Our target is bacterial ribosome-binding factor A: MSRDFSRTVRVADQIQRELALLIQNEIMDPRVGMVTLTGVEVTRDYAYAKVFYTTLGGDENIQLVEEGLKHAAGFLRSQLAGKIRLRVVPQLQFVYDESVERGMKLSRLIDEAVGKA

Our starting binder is an antibody Fv: VH: EVQLQESGPSLVKPSQTLSLTCSVTGDSITNIAFSWIRKFPGNKLEYMGYIRSNGGTYYHPSLKSRISITRDTSKNQHYLQLSSVTTEDTATYYCANARFQYWGEGTLVTVSA VL: DIVLTQSPATLSVTPGDSVSLSCRASQSVRLFLHWYQQKSHESPRLLIKYASTSESGIPSRFSGSGSGTDFTLSINSVETEDFGMYFCQQIDSLPYTFGGGTKLEIK

Computed backbone of the complex, before any changes:
């Protein structure tokens, strides 16, 4: 259990690095160009990888980016297959990272309150 | 740091094939998509097409019958070929990366008899 | 093809002035518009991506705004190094297209 957990974390980190490079350097779709990856979680059977992301301009662009990532997902998975050493390459599930957006909103509210105090 | 440099002949005769090279330093092109763009006299810019790391291409519809973008990863170069040129193909030719952050210095090609 | 119309064609200003450059698209390009600066004998330099996001290393006096069909590049307190050509580019639909440019020149 702990050995499997450590391996899944290492695989998730490798997936994040490789996907970030592909998104930056390879994908021509401009909707995907707005993406920053914030984390990856892989299921214990390596069937799925949840890929967390944020977007330029915040949450109002989420719908556009989701469409772009969905369109690109098959290509990204195919390219990832040549980069990682797994027998089965996980299917990619892109999930918007609301925790980063909530943190930024909270920081702005704190800054406004301090400035008014 | 990724650097791009275009090279090729500065003078090409009408009806010939224009051939340009984009040399890339600072990273391997095996993971990078590249575009070709040209700037005509009078400051008009035209997007010509791209090549992805898997060899997939896109070509501007007006150029599709005459254009070829290829690459050689062993030389870390990608190439533009434009056949059957006319004087209207006189331009400065640039290569750029997928996000248009890095551009080559450009190379002026004049098509003249 | 999506046509981008830039205005004015030429803008003459004194250093220290603030200016706005316009780019209008023939159809909506949503936020998929980039702004470039090109000085004589240089390649284009990406300034603003996705209508309003500054590229890394770009001075804060440059800003972009707009969406849909109407876009503006603003330069607050123009400096002598800012003179040159400015282009917009839509990246919403292939083929990507560029505006005809605005020349920013010293008065």
């Amino acid at each position: 259990m702990s050995r499997d957990f450590s391996r899944t974390v290492r695989v998730a980190d490798q997936i994040q690095r490789e996907l970030a490079l592909l998104i930056q350097n390879e994908i021509m779709d401009p909707r995907v160009g707005m993406v920053t990856l914030t984390g990856v979680e892989v299921t214990r059977d390596y069937a799925y990888a949840k890929v967390f992301y944020t977007t330029l301009g915040g949450d109002e662009n989420i719908q556009l980016v989701e469409e772009g990532l969905k369109h690109a997902a098959g290509f990204l998975r195919s390219q990832l297959a040549g980069k990682i050493r797994l027998r089965v390459v996980p299917q990619l599930q892109f999930v918007y990272d609301e925790s980063v957006e909530r943190g930024m909103k909270l920081s702005r509210l704190i800054d406004e309150a301090v400035g008014k105090a | 740091e990724v650097q791009l440099q275009e090279s090729g002949p500065s003078l090409v005769k009408p009806s010939q094939t224009l051939s340009l090279t984009c040399s890339v330093t600072g990273d391997s092109i095996t993971n990078i998509a590249f575009s070709w763009i040209r700037k005509f006299p009078g400051n008009k810019l035209e997007y010509m097409g791209y090549i992805r790391s898997n060899g997939g291409t896109y070509y501007h519809p007006s150029l599709k019958s005459r254009i070829s973008i290829t690459r050689d990863t062993s030389k870390n170069q990608h190439y533009l070929q434009l056949s059957s040129v006319t004087t209207e193909d006189t331009a400065t030719y640039y290569c750029a990366n997928a996000r248009f952050q890095y551009w080559g210095e450009g190379t002026l090609v004049t098509v003249s008899a | 093809d999506i046509v981008l119309t830039q205005s004015p064609a030429t803008l003459s200003v004194t250093p220290g002035d603030s200016v706005s450059l316009s780019c209008r698209a023939s159809q909506s390009v949503r936020l998929f518009l980039h702004w470039y600066q090109q000085k004589s004998h240089e390649s284009p330099r990406l300034l603003i991506k996705y209508a309003s996001t500054s590229e890394s290393g770009i001075p804060s006096r440059f800003s972009g705004s707009g969406s849909g069909t109407d876009f503006t590049l603003s330069i607050n307190s123009v400096e002598t190094e800012d003179f040159g050509m400015y282009f917009c580019q839509q990246i919403d639909s292939l083929p990507y297209t560029f505006g005809g440019g605005t020349k920013l020149e010293i008065k």

Numbering runs sequentially along each chain shown. Binder residues carry HC or LC, for heavy or light chain, and residues without a prefix belong to the target. All the structures and outcomes we will see are computed, and none has been tested at the bench.

The site centers on the target's I23 to M34, where a short loop, I27 to D29, links helical segments. Around it lie L56, L64, E67, F75, Q79 and K83. The heavy chain meets the polar Q24, N25 and E26 and the hydrophobic M28, while the light chain covers P30 through M34. Each mutant is made from, and compared with, the best design so far, which we call the baseline.

## LC F32W/Y96H

We begin with LC F32W/Y96H. LC F32, in CDR-L1, rests against the target's P30, R31 and M34, while LC Y96, in CDR-L3, only grazes M28 and P30.

The modelled interface deteriorates sharply. The mutant has no reliable placement on the target, so we cannot read new contacts. Tryptophan may be too bulky, but this pair alone cannot tell us which edit is responsible.

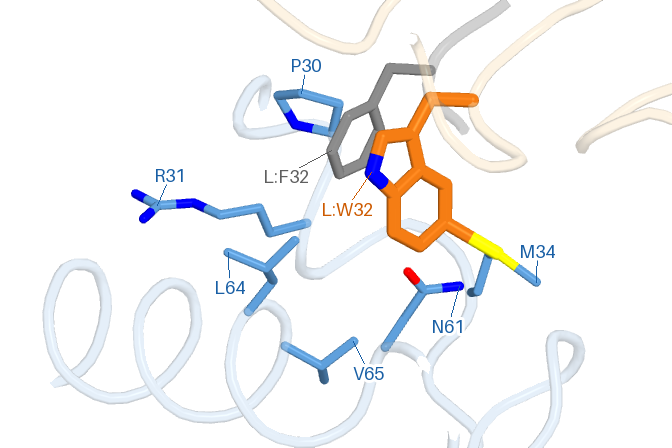
LC F32W near the target's P30, R31, M34 and L64, with the old side chain in gray, the new one in orange and target residues in blue. Here and below, any dashes link polar atoms that lie close in one sampled model; the discussion ignores those that don't recur across predictions.

## LC F32W

Now take LC F32W alone, replacing the same phenyl ring over P30, R31 and M34.

Predicted binding is again much weaker, and the binding orientation is uncertain. Tryptophan is therefore enough to do the damage, probably because its larger ring system does not fit here. We keep the starting design.

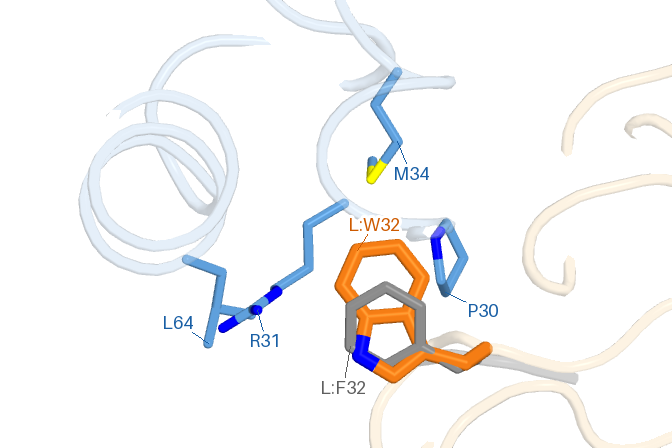
LC F32W beside the target's P30, R31, M34 and L64.

## HC F34L and LC F32L

This mutant combines HC F34L with LC F32L. HC F34, in CDR-H1, has no consistent contact with the target, whereas LC F32 covers P30, R31 and M34.

The modelled interface improves, and both edits enter the baseline. LC L32 touches R31 and L64, while HC L34 still makes no lasting contact. Elsewhere, HC S53 gains a hydrogen bond to Q79, HC R99 trades the backbone of I23 for that of M28, and HC I32 leaves N25. The binder seems to settle a little differently, though we cannot yet credit either edit.

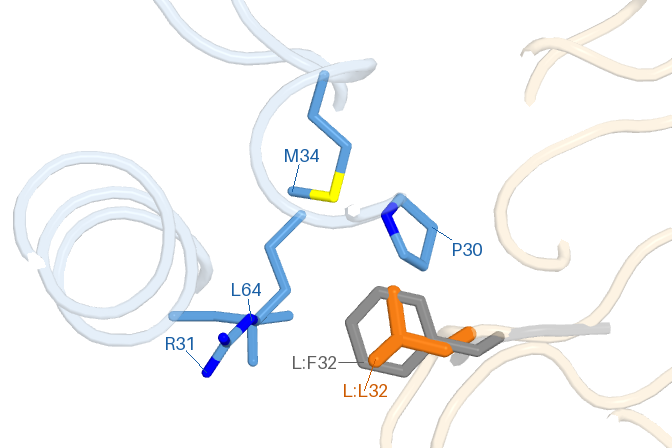
LC F32L with the target's P30, R31, M34 and L64.

## LC R30F/Y50F

Next comes LC R30F/Y50F. LC R30, in CDR-L1, touches L64 and forms a salt bridge with E67, but also sits near the like-charged R31. LC Y50, in CDR-L2, hydrogen bonds to the backbone of P30 and lies against P30, G33, M34 and L56.

The pair is predicted to weaken binding greatly, and no trustworthy complex emerges. Phenylalanine can supply neither arginine's charge nor tyrosine's hydroxyl. Either loss could outweigh any relief from charge repulsion.

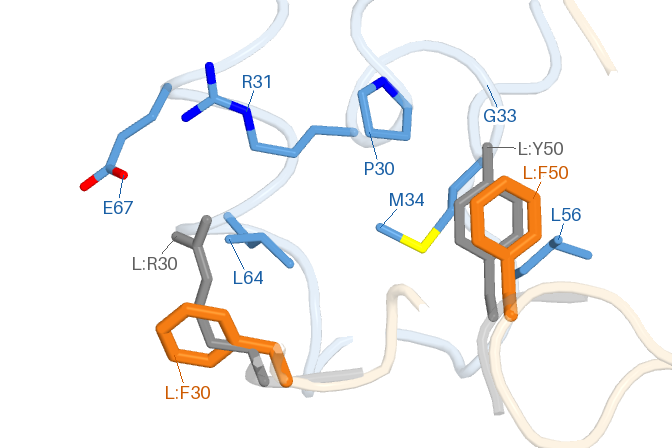
LC R30F/Y50F among the target's P30, R31, G33, M34, L56, L64 and E67.

## HC Y50G

Turn to the heavy chain's own tyrosine, with HC Y50G in CDR-H2. The ring leans on the target's M28.

Predicted affinity falls. Glycine has no side chain to reach the target, so the likely cost is the lost cover over methionine, which pairs well with aromatic rings. The tyrosine stays.

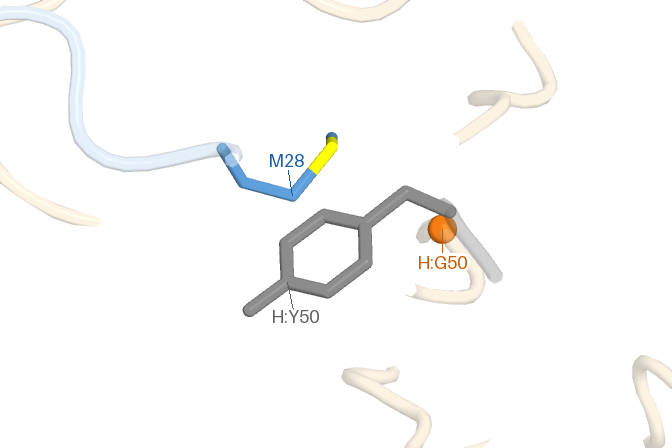
HC Y50G next to the target's M28.

## LC I91L

LC I91L, in CDR-L3, swaps a side chain for its isomer. The isoleucine sits against the target's P30.

This mutant is expected to be a stronger binder and becomes the baseline. LC L91 still touches P30, and LC L32 now reaches it too. Moving the branch point away from the backbone may let the leucines fit more closely around the proline ring.

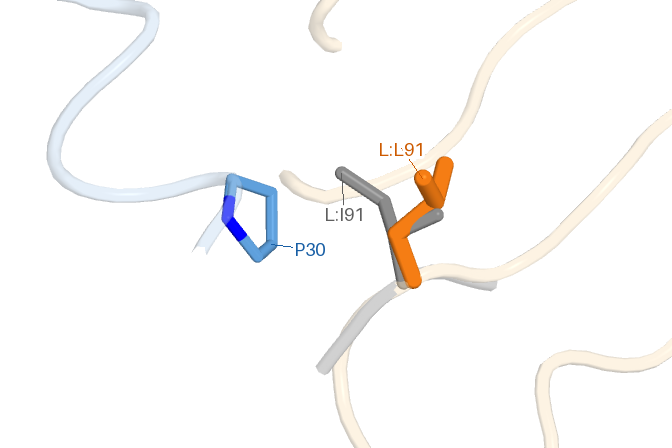
LC I91L at the target's P30.

## HC R52K

With HC R52K, in CDR-H2, we exchange one positive side chain for another. The arginine lies against the target's F75.

Predicted binding is essentially unchanged, so the baseline stands. Lysine touches F75 as well, which suggests that arginine's guanidinium group offers nothing special here.

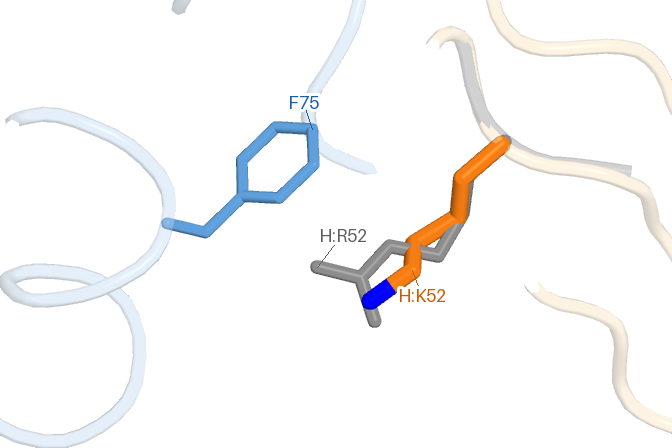
HC R52K beside the target's F75.

## LC R30H/L91R

Now consider LC R30H/L91R. In the current model, LC R30 contacts L64 and LC L91 contacts P30.

The modelled interface deteriorates badly, although both new residues keep those partners. Heavy-chain contacts shift too, with HC R99 losing Q24 and the backbone of M28 while regaining that of I23. A plausible cost is the charge of LC R91 against nonpolar P30, but the histidine may also contribute.

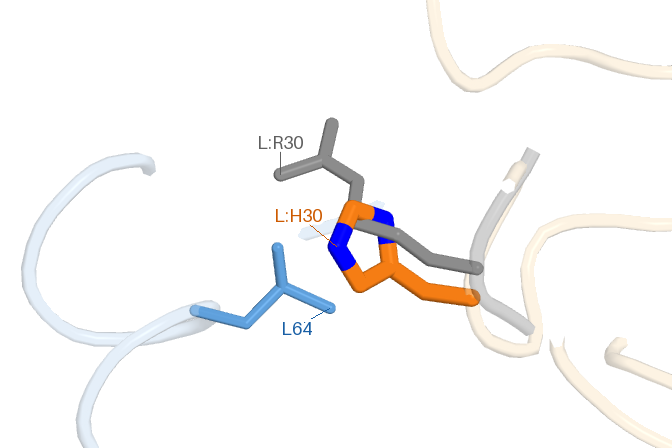
LC R30H near the target's L64.

## HC R52L

We return to the arginine that rests on the target's F75, this time with HC R52L.

Predicted affinity rises, and we carry the leucine forward. It contacts M28 instead of F75, joining HC Y50 around the methionine. Since lysine made no difference, the benefit probably comes from putting a compact, uncharged side chain on a hydrophobic patch.

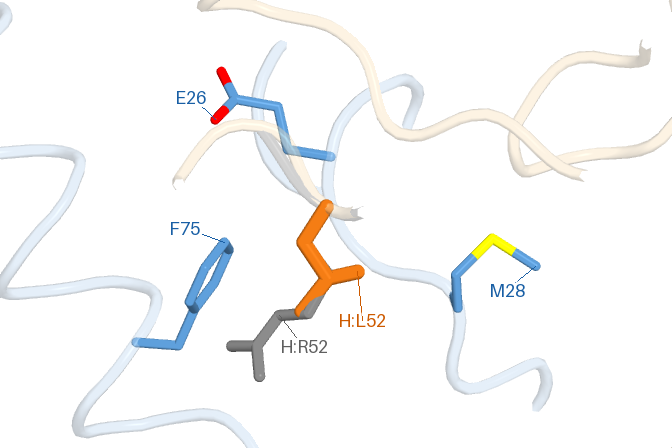
HC R52L with the target's E26, M28 and F75.

## HC A98L

HC A98L enlarges a small residue in CDR-H3 that touches the target's N25.

The edit is predicted to weaken binding severely. Leucine reaches N25, E26 and M28, and the light chain picks up contacts with L56 and M28. However, HC A33 loses E26 and M28, and HC N31 loses its hydrogen bond to K83. The added bulk seems to push CDR-H1 aside, so a residue can touch more of the target and still spoil the fit.

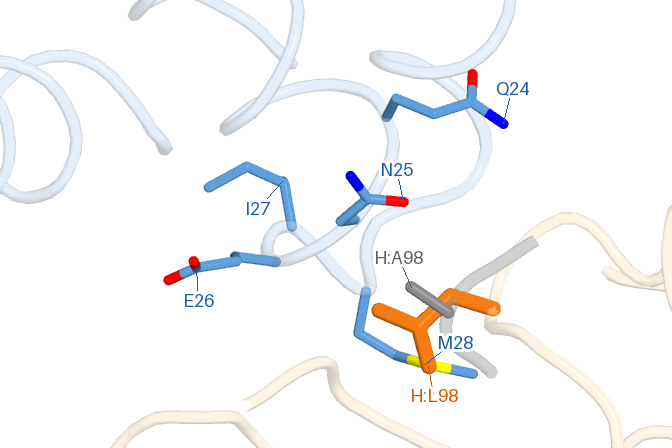
HC A98L along the target's Q24 to M28.

## HC N54G and LC Y96K

Here HC N54G is paired with LC Y96K. HC N54, in CDR-H2, meets the target's F75, and LC Y96 brushes M28 and P30.

We get a mutant expected to be a weaker binder. Glycine gives up F75, lysine only skims M28, and HC R99 loses its bond to the M28 backbone. Lost packing or a new charge near methionine could each explain this.

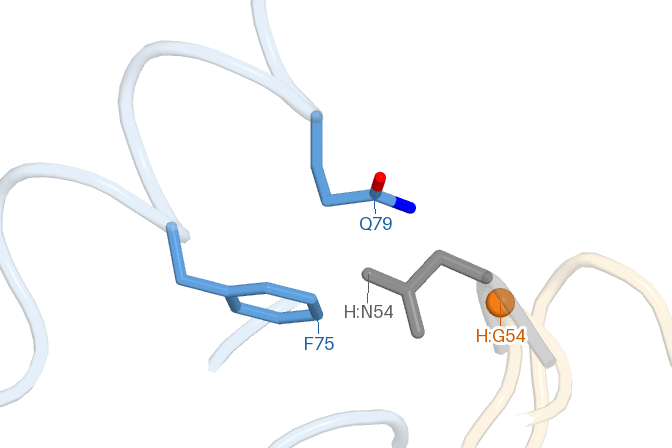
HC N54G near the target's F75 and Q79.

## HC L52I

HC L52I moves the branch point of the leucine that now contacts the target's M28.

Predicted affinity holds about level, and we retain leucine. Isoleucine touches both M28 and F75, and HC R99 gains a bond to the D29 backbone. Meanwhile, HC N31 loses K83, HC R99 loses Q24, and LC L32 loses P30. Either branched hydrophobe appears to suit this position.

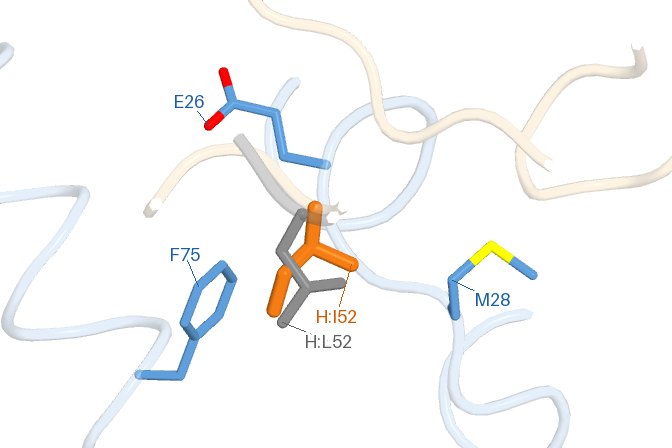
HC L52I with the target's E26, M28 and F75.

## HC T30H

HC T30H lies at the rim, in CDR-H1, where threonine makes only glancing contact with E26, Q79 and K83.

The modelled interface is about as good as before, and the edit is not kept. Histidine just brushes E26. HC I32 regains N25 and HC R99 bonds to the D29 backbone, while HC N31 loses K83. This position probably sits too far out to matter much.

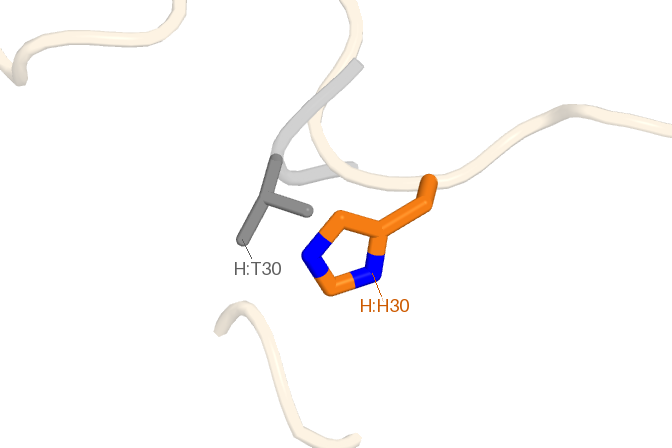
HC T30H, with the old binder laid onto the new pose and no target residue near enough to draw.

## HC S53V/F100W

Next is HC S53V/F100W. HC S53, in CDR-H2, hydrogen bonds to the target's E26 and Q79, and HC F100, in CDR-H3, presses against M28.

Predicted binding is weaker. Valine still touches E26 but has no hydroxyl for those bonds, and tryptophan, despite its size, hardly reaches M28. Both losses are plausible causes, and we cannot separate them.

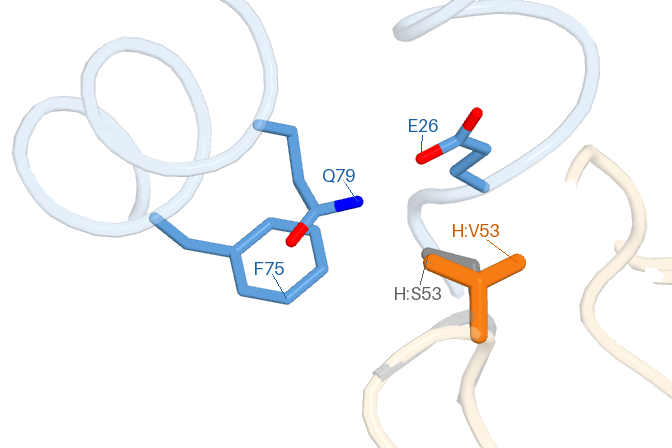
HC S53V among the target's E26, F75 and Q79.

## LC L32F

LC L32F restores the original phenylalanine where leucine now touches P30, R31 and L64.

Predicted binding stays much the same, and the baseline keeps leucine. The ring retains those partners and adds M34, while HC L52 loses M28. So this position accepts either residue, though it rejected tryptophan. That hints that HC F34L contributed to the earlier gain, perhaps indirectly, but it was never tested alone and other residues have since changed.

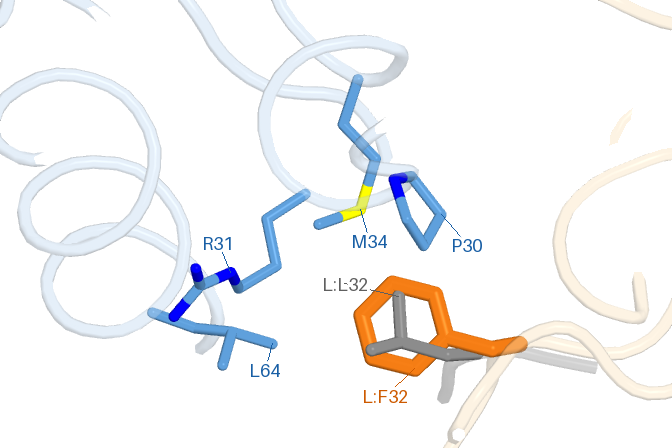
LC L32F against the target's P30, R31, M34 and L64.

## HC R99L

HC R99L alters a CDR-H3 arginine that hydrogen bonds to the backbone of I23, I27 and M28 and lies against Q24 and G33.

The modelled interface deteriorates, and only the G33 contact survives. Leucine helped at HC 52, but here arginine's polar tip seems to be doing work that a hydrocarbon cannot replace.

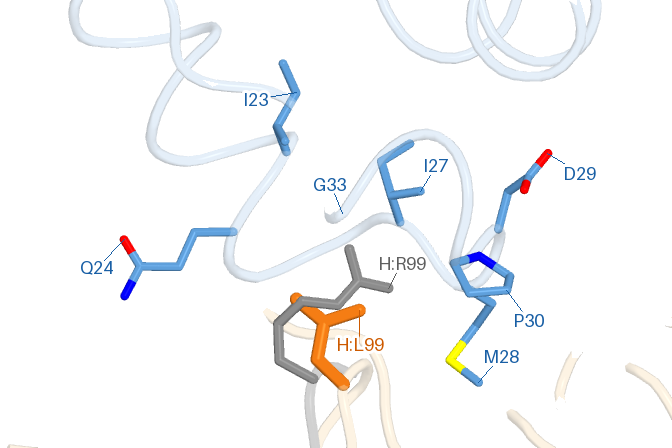
HC R99L among the target's I23, Q24, I27 to P30, and G33.

## What the target wants

The best design carries HC F34L/R52L and LC F32L/I91L. Its interface is modelled with confidence, and its predicted binding is much stronger than at the start.

Its sequence is: VH: EVQLQESGPSLVKPSQTLSLTCSVTGDSITNIALSWIRKFPGNKLEYMGYILSNGGTYYHPSLKSRISITRDTSKNQHYLQLSSVTTEDTATYYCANARFQYWGEGTLVTVSA VL: DIVLTQSPATLSVTPGDSVSLSCRASQSVRLLLHWYQQKSHESPRLLIKYASTSESGIPSRFSGSGSGTDFTLSINSVETEDFGMYFCQQLDSLPYTFGGGTKLEIK

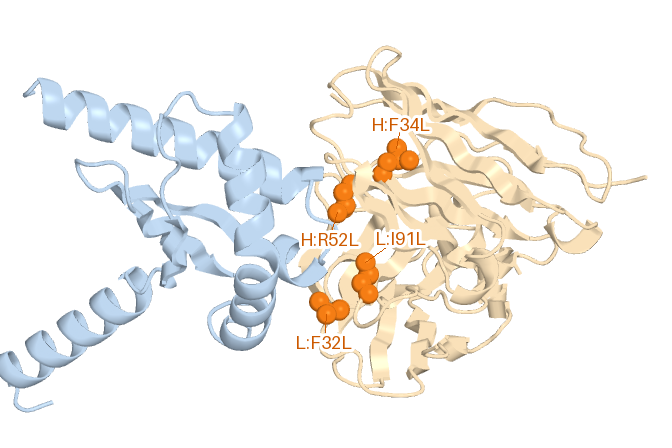
The final complex, with the target in pale blue, the binder in pale orange and side chains that differ from the start as orange spheres.

The predictions favor well-fitted nonpolar cover for the target's M28 and P30. At M28, that means an aromatic ring at HC 50 and leucine or isoleucine at HC 52, alongside HC F100. At P30, it means leucine at LC 91 and leucine or phenylalanine at LC 32.

They also favor keeping the polar anchors, most clearly HC R99 against the target's backbone. HC S53 at E26 and Q79, LC Y50 at P30 and LC R30 near E67 look worth preserving, though each was changed only as part of a pair.

Avoid extra bulk at LC 32 and HC 98, and avoid stripping the ring from HC 50. More tentatively, keep new positive charges away from the target's M28 and P30.